Q: The target is a DUF1905 domain-containing protein from Alphaproteobacteria: MSYSFTGRLWRWQGEAPASWIFVTLPGDIAFEIKCQVADRRAWGSVAVEARIGATAWHTSLFPEKAAGSYLLPIKASVRKTENLGDGDEATIELTVKG

The starting nanobody, numbered sequentially, is: QVQLQESGGGLVQAGDSLRLSCAASGRTFGIYQMGWFRQAPGKEREFVAASFRGTYYADSVKGRFTISRNNAKNTVYLQMNSLKPEDTAVYYCVALALDYDESFDPVKGAAYWGQGTQVTVSS

A model of the two together, with the target as the first chain:
Amino acid sequence: MSYSFTGRLWRWQGEAPASWIFVTLPGDIAFEIKCQVADRRAWGSVAVEARIGATAWHTSLFPEKAAGSYLLPIKASVRKTENLGDGDEATIELTVKG
Amino acid sequence: QVQLQESGGGLVQAGDSLRLSCAASGRTFGIYQMGWFRQAPGKEREFVAASFRGTYYADSVKGRFTISRNNAKNTVYLQMNSLKPEDTAVYYCVALALDYDESFDPVKGAAYWGQGTQVTVSS
Repeated sequence: MSYSFTGRLWRWQGEAPASWIFVTLPGDIAFEIKCQVADRRAWGSVAVEARIGATAWHTSLFPEKAAGSYLLPIKASVRKTENLGDGDEATIELTVKG
Repeated sequence: QVQLQESGGGLVQAGDSLRLSCAASGRTFGIYQMGWFRQAPGKEREFVAASFRGTYYADSVKGRFTISRNNAKNTVYLQMNSLKPEDTAVYYCVALALDYDESFDPVKGAAYWGQGTQVTVSS
């Protein structure tokens, strides 16, 4: 199943070995993805292929349980290629892999 | 791998307070969300509270319970005030963690659960 949406990039503010940037999925898309996963556990990650422009990569959606959504990490090499940073908006294509 | 160690449960009277603690150890890098669930006898496990970019509570505990976090210690706390017999349950700590590749990009995640701590509230 494939989804398309525009999201705003935001920078991870916690402790981490590197500077991470995420997009939070729109609530309706997050709900549809929850319905597609065989195990309805809200805490499991969901494998995806993501694409911005011509650049695709494999990653996972990470649940934000209390907000009822998922976080999509935007890979550092993709941000360089697509000239994106914290606060920018991007149009993202997602394909759920499993 | 993340290990969770819970403490602070016990038997109390209605109206009393308890403070639960949960410390994470092991590969604690990438823990992005910590929280609490509970399970009463004969019921499904239910969400209680979570801490990430803010704090979130189940309606049944809003105004009585407060979640807080010490990120330096990878420890989450649940302050439970004005306890009721309905709060009797095993309380489970949960941590959601990201795993990352050699370029430090998040690639997958996992949920880790504590063993639970019993809270019993008598009238």

A: All structures and effects discussed here are computed predictions of the interface, not measurements.

Q: The first trial changes binder Y to G at position 32 and V to D at position 107. In CDR1, Y32 lies against target W12, F62 and L71 and hydrogen-bonds to P63's backbone; in CDR3, V107's backbone bonds to S60. What happens?

A: The pair is predicted to be strongly deleterious, leaving no reliable pose. Losing the ring or adding the charge could be responsible.

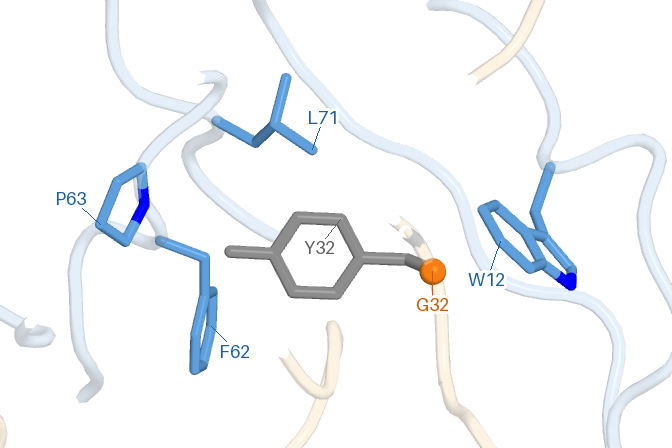
Position 32, Y (old, gray) to G (new, orange), overlaid on the earlier pose with target W12, F62, P63 and L71 (blue). The close-ups each come from a single predicted structure, whose polar contacts are dashed; only those that persist from model to model count as bonds in the text.

Q: What about Y to A at position 56, where CDR2 meets target A66?

A: This is predicted to be beneficial and becomes the baseline. Alanine still touches A66, while binder Q33 gains contact with target E64 and a hydrogen bond to K65's backbone. Less bulk probably lets this helical edge settle closer.

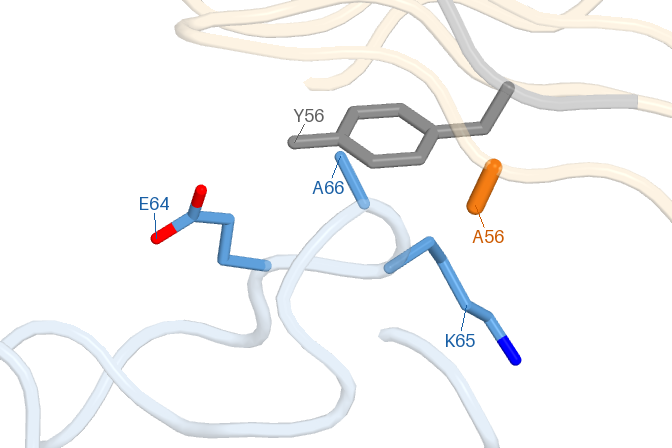
Y to A at position 56, with target E64, K65 and A66.

Q: Binder R53 rests on target W10. How does R to V at position 53 fare?

A: The prediction is neutral, so arginine stays. Valine also reaches W10, suggesting the charge is dispensable, though binder Y100 loses target P17.

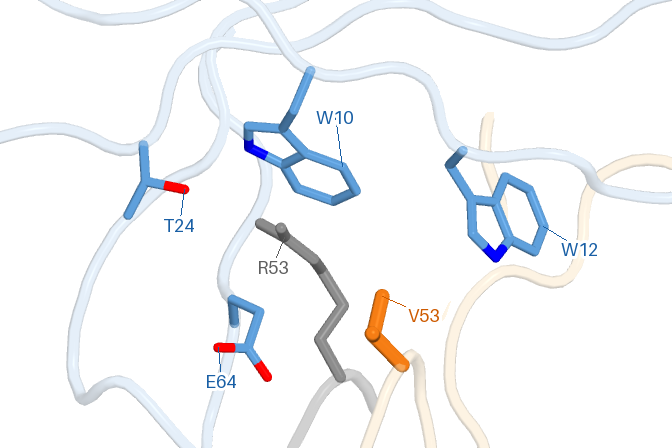
R to V at position 53, with target W10, W12, T24 and E64.

Q: And T to P at position 55, which only grazes target A66?

A: It is predicted to be deleterious. Proline makes no consistent contact, binder Q33 loses target E64, and binder L98 loses target F22. Its rigid backbone may distort CDR2.

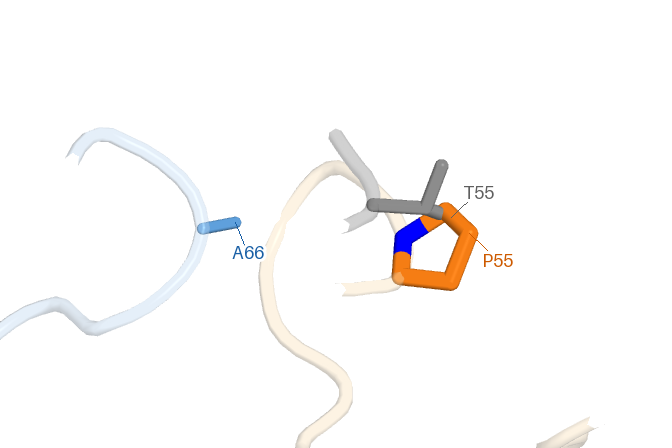
T to P at position 55, with target A66.

Q: Next come I to L at position 31 and F to W at position 52. Binder I31 brushes target W12, while F52 nestles against W10, W12, E64 and L71.

A: Together they are predicted to be severely deleterious, with no dependable pose. Tryptophan may crowd the site, but either mutation could be the cause.

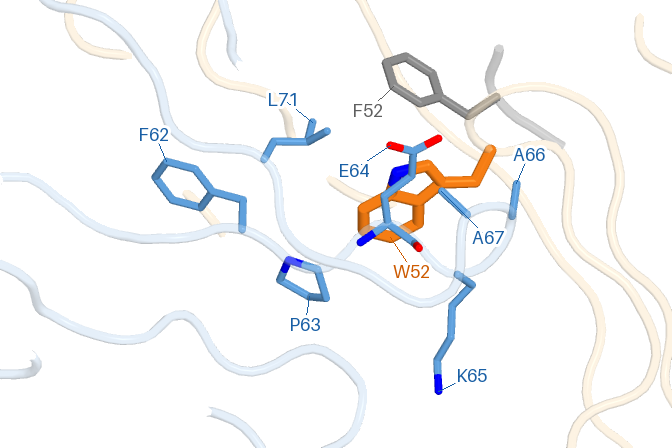
F to W at position 52, overlaid on the earlier pose near target F62 through A67 and L71.

Q: What of I to T at position 31 alone, beside target W12?

A: A strongly deleterious effect is predicted, and the placement becomes uncertain. Isoleucine's slight contact doesn't explain this; it may support CDR1's shape.

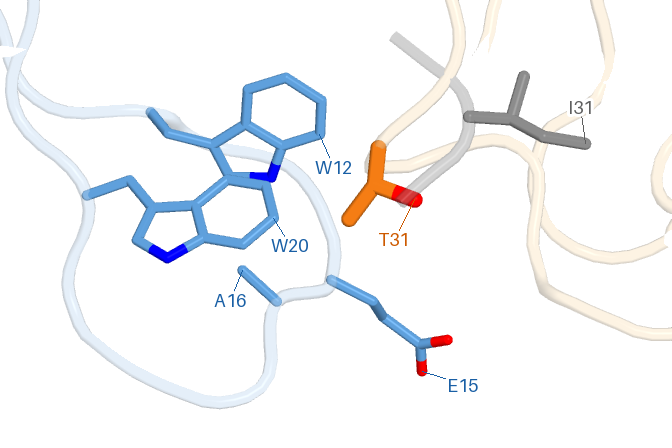
I to T at position 31, overlaid on the earlier pose near target W12, E15, A16 and W20.

Q: In CDR3, L98 sits against target W20, F22 and F62. What does L to R at position 98 do?

A: It is predicted to be highly deleterious, and no credible pose emerges. This aromatic patch probably cannot accommodate a long, charged side chain.

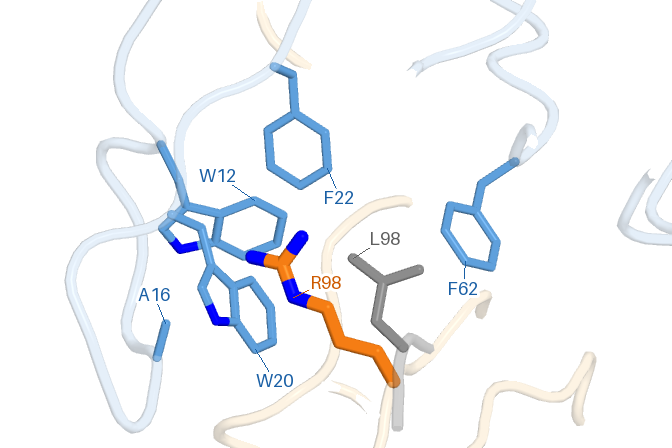
L to R at position 98, overlaid on the earlier pose near target W20, F22 and F62.

Q: Consider F to L at position 52, the ring against target W10, W12, E64 and L71.

A: The predicted effect is strongly deleterious. Leucine keeps W12 and E64 but misses W10 and L71, and binder Y32 loses L71 and its bond to P63. Gains elsewhere, including a salt bridge from binder D101 to target K75, don't compensate. The ring seems necessary to span this site.

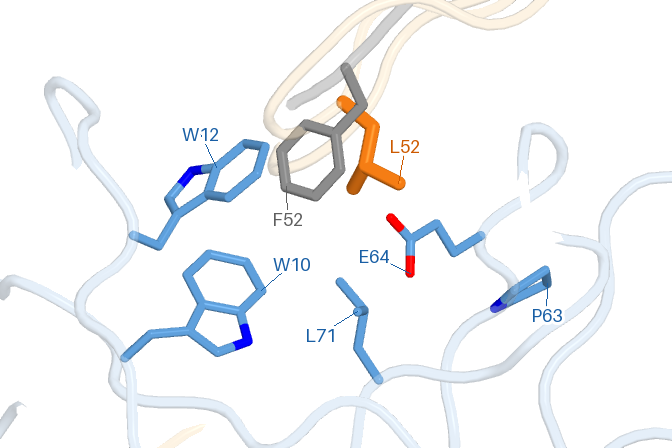
F to L at position 52, with target W10, W12, E64 and L71.

Q: Binder L96 leans on target W43. How about L to I at position 96?

A: That is predicted to be strongly deleterious, with no trustworthy pose. Both are hydrophobic, so branching nearer the backbone may spoil the fit.

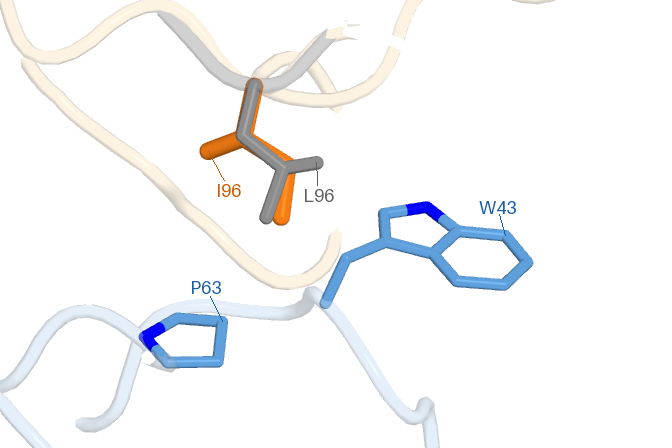
L to I at position 96, overlaid on the earlier pose near target W43 and P63.

Q: And D to W at position 105? The aspartate touches target K75 and hydrogen-bonds to A76's backbone.

A: It is predicted to be very deleterious. Tryptophan contacts target P73, I74 and K75, but the bond disappears, the pose moves, and binder P106 loses P73. The bulk probably displaces the loop.

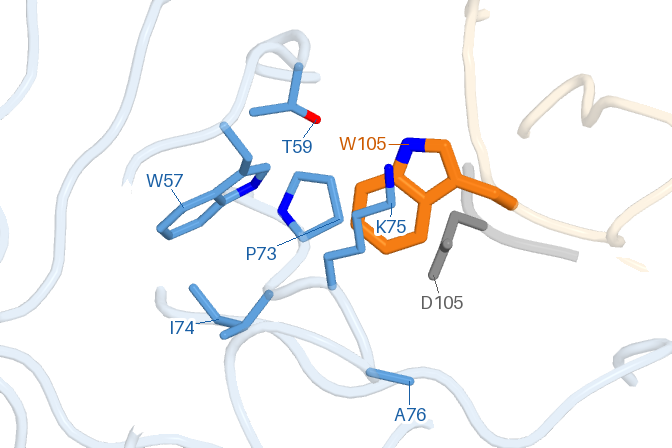
D to W at position 105, with target P73, I74, K75 and A76.

Q: Now take F to G at position 104 with G to Q at position 109. Binder F104 touches target P17 and A18, its backbone bonding to W20; G109 skims S45 and F62.

A: The combination is predicted to be neutral and is not kept. G104 retains just the backbone bond, while Q109 bonds to target W43's backbone and contacts F62 and P63. A gain may be offsetting a loss.

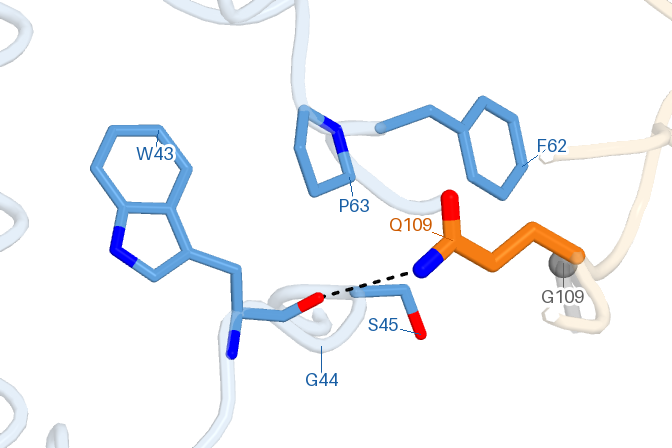
G to Q at position 109, with target W43, S45, F62 and P63.

Q: What about Q to E at position 33 with Y to W at position 100? Binder Q33 touches target E64 and K65 and bonds to the backbone of P63, K65 and A66; Y100 contacts P17 and W20.

A: They are predicted to be beneficial, and both enter the baseline. E33 drops the P63 bond but keeps the others and rests on A66, as binder A50 now does. W100 keeps the same partners, while binder F29 and D105 lose some contacts. Glutamate may suit the positive K65, or the larger ring may cover more surface; the credit can't be divided.

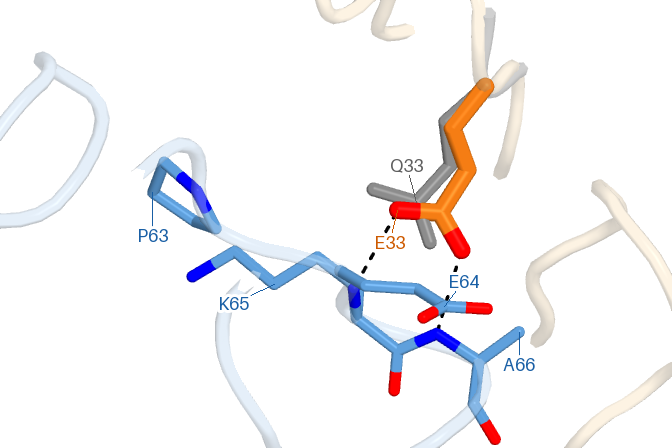
Q to E at position 33, with target P63, E64, K65 and A66.

Q: How do F to Y at position 52 and G to R at position 54 fare? Binder F52 contacts target W10, W12, E64 and L71; G54 hardly reaches A66.

A: The predictions call them strongly deleterious, with no settled pose. The hydroxyl may not fit, or the loop may need glycine's flexibility.

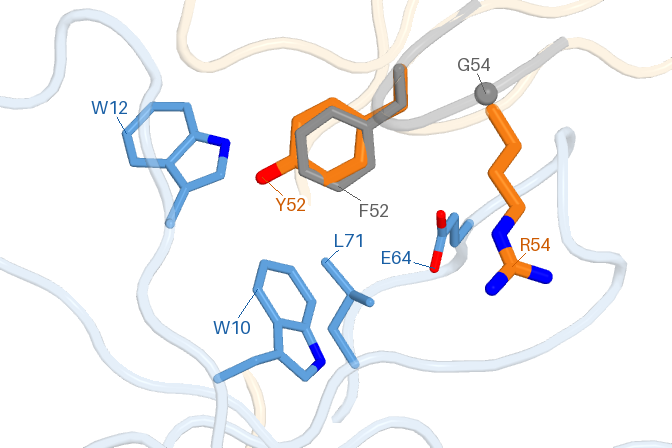
F to Y at position 52 and G to R at position 54, overlaid on the earlier pose near target W10, W12, E64 and L71.

Q: And Y to H at position 32? The tyrosine lies against target W12, F62, P63 and L71, bonding to P63's backbone.

A: This is predicted to be severely deleterious, without a reliable pose. Histidine, smaller and more polar, probably can't both fill the hydrophobic site and reach that backbone.

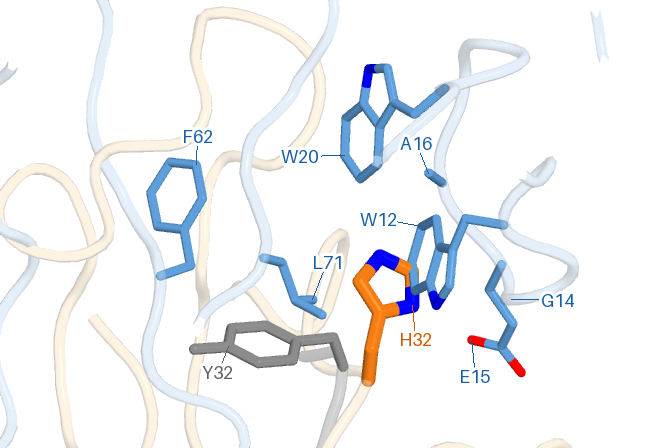
Y to H at position 32, overlaid on the earlier pose near target W12, F62 and L71.

Q: Binder G109 currently makes a backbone hydrogen bond to target S45. What does G to V at position 109 bring?

A: A beneficial effect is predicted, so valine joins the baseline. It sits against target G44, S45 and F62, apparently filling space glycine leaves empty. Binder F29 regains target E15 and P106 gains F22, although V107 loses its bond to S60.

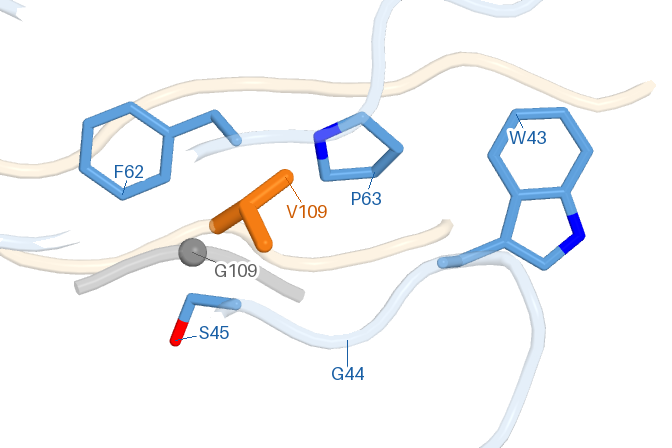
G to V at position 109, with target G44, S45 and F62.

Q: What about A to G at position 56, next to target A66?

A: It is predicted to be strongly deleterious. Glycine loses A66 and merely brushes target D28, and binder P106 loses F22. Alanine's methyl may supply contact and stiffness without tyrosine's bulk.

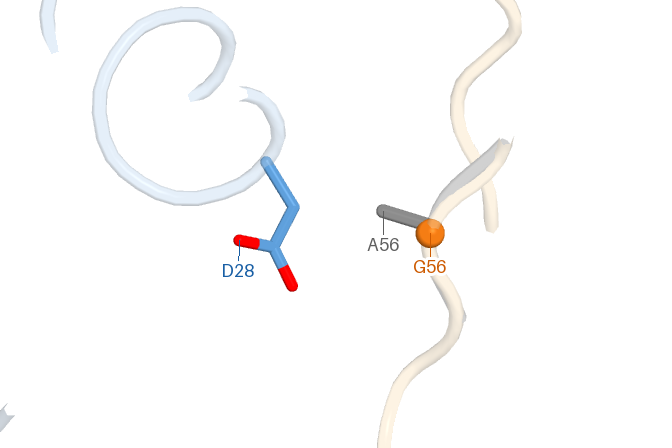
A to G at position 56, with the old binder overlaid on the new pose near target D28.

Q: Binder P106 tucks against target W20, F22, F62 and P73. And P to K at position 106?

A: That is predicted to be highly deleterious. Lysine finds no lasting contact. Binder F104 trades its backbone bond to target W20 for packing, and V107 reaches F62. Proline probably both shapes CDR3 and fills this nonpolar patch.

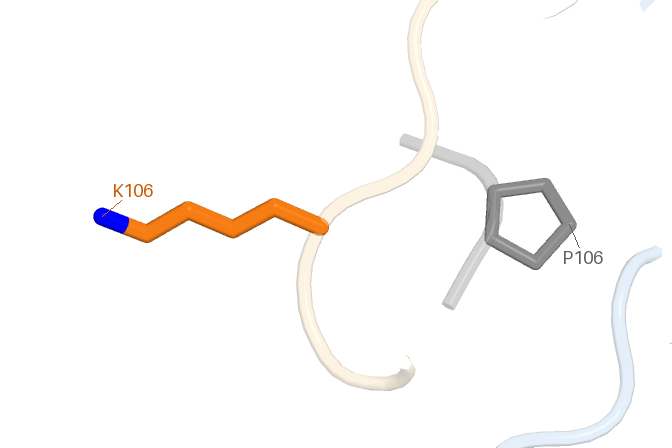
P to K at position 106, with the old binder overlaid on the new pose.

Q: Consider F to K at position 52, against target W10, W12, E64 and L71, with D to W at position 105, against K75.

A: The pair is predicted to be strongly deleterious, with no convincing pose. W105 already fares badly alone, so lysine's share is unclear.

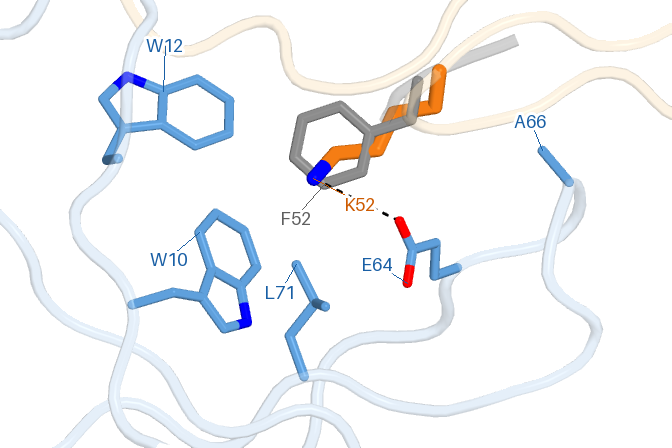
F to K at position 52, with target W10, W12, E64, A66 and L71.

Q: How about S to D at position 51, in faint contact with target A66?

A: The mutation is predicted to be deleterious. Aspartate touches A66 just as faintly, so the contacts offer no explanation.

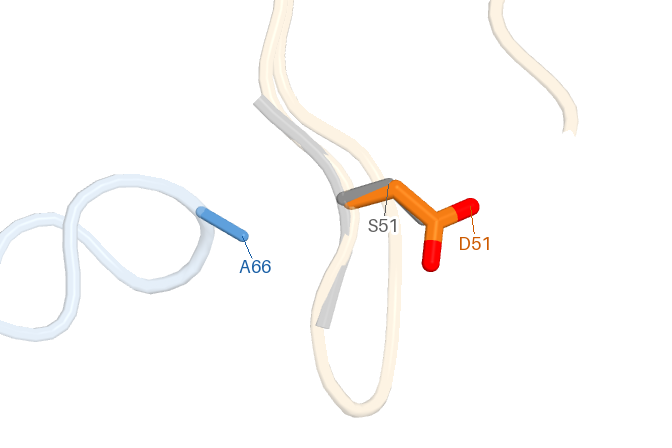
S to D at position 51, with target A66.

Q: Which design is best overall?

A: The baseline carrying E33, A56, W100 and V109, predicted to be far better than the start, with a confidently modelled interface: QVQLQESGGGLVQAGDSLRLSCAASGRTFGIYEMGWFRQAPGKEREFVAASFRGTAYADSVKGRFTISRNNAKNTVYLQMNSLKPEDTAVYYCVALALDWDESFDPVKVAAYWGQGTQVTVSS

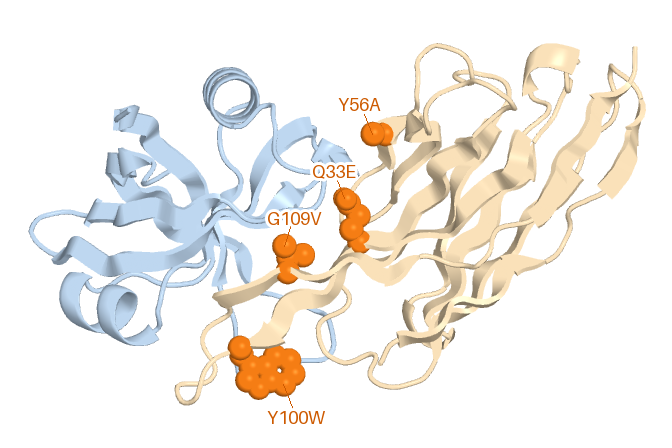
The final complex, with the target pale blue, the binder pale orange and the changed side chains as orange spheres.

Q: What does this target want from a binder?

A: The predictions favor closely fitted hydrophobic side chains on its aromatic surface. Binder Y32 and F52 cover target W12 and L71, with the tyrosine also bonding to P63's backbone. Binder L98 and P106 cover W20, F22 and F62, and L96 meets W43.

Around that core, they favor a small alanine at 56, valine at 109, and glutamate at 33 together with tryptophan at 100. Position 53 accepts arginine or valine.

They disfavor positive charges at 98 and 106, smaller replacements at 32 and 52, isoleucine at 96, tryptophan at 105 and glycine at 56. Even positions with little target contact matter, so T31, D51 and P55 are also best avoided in the binder.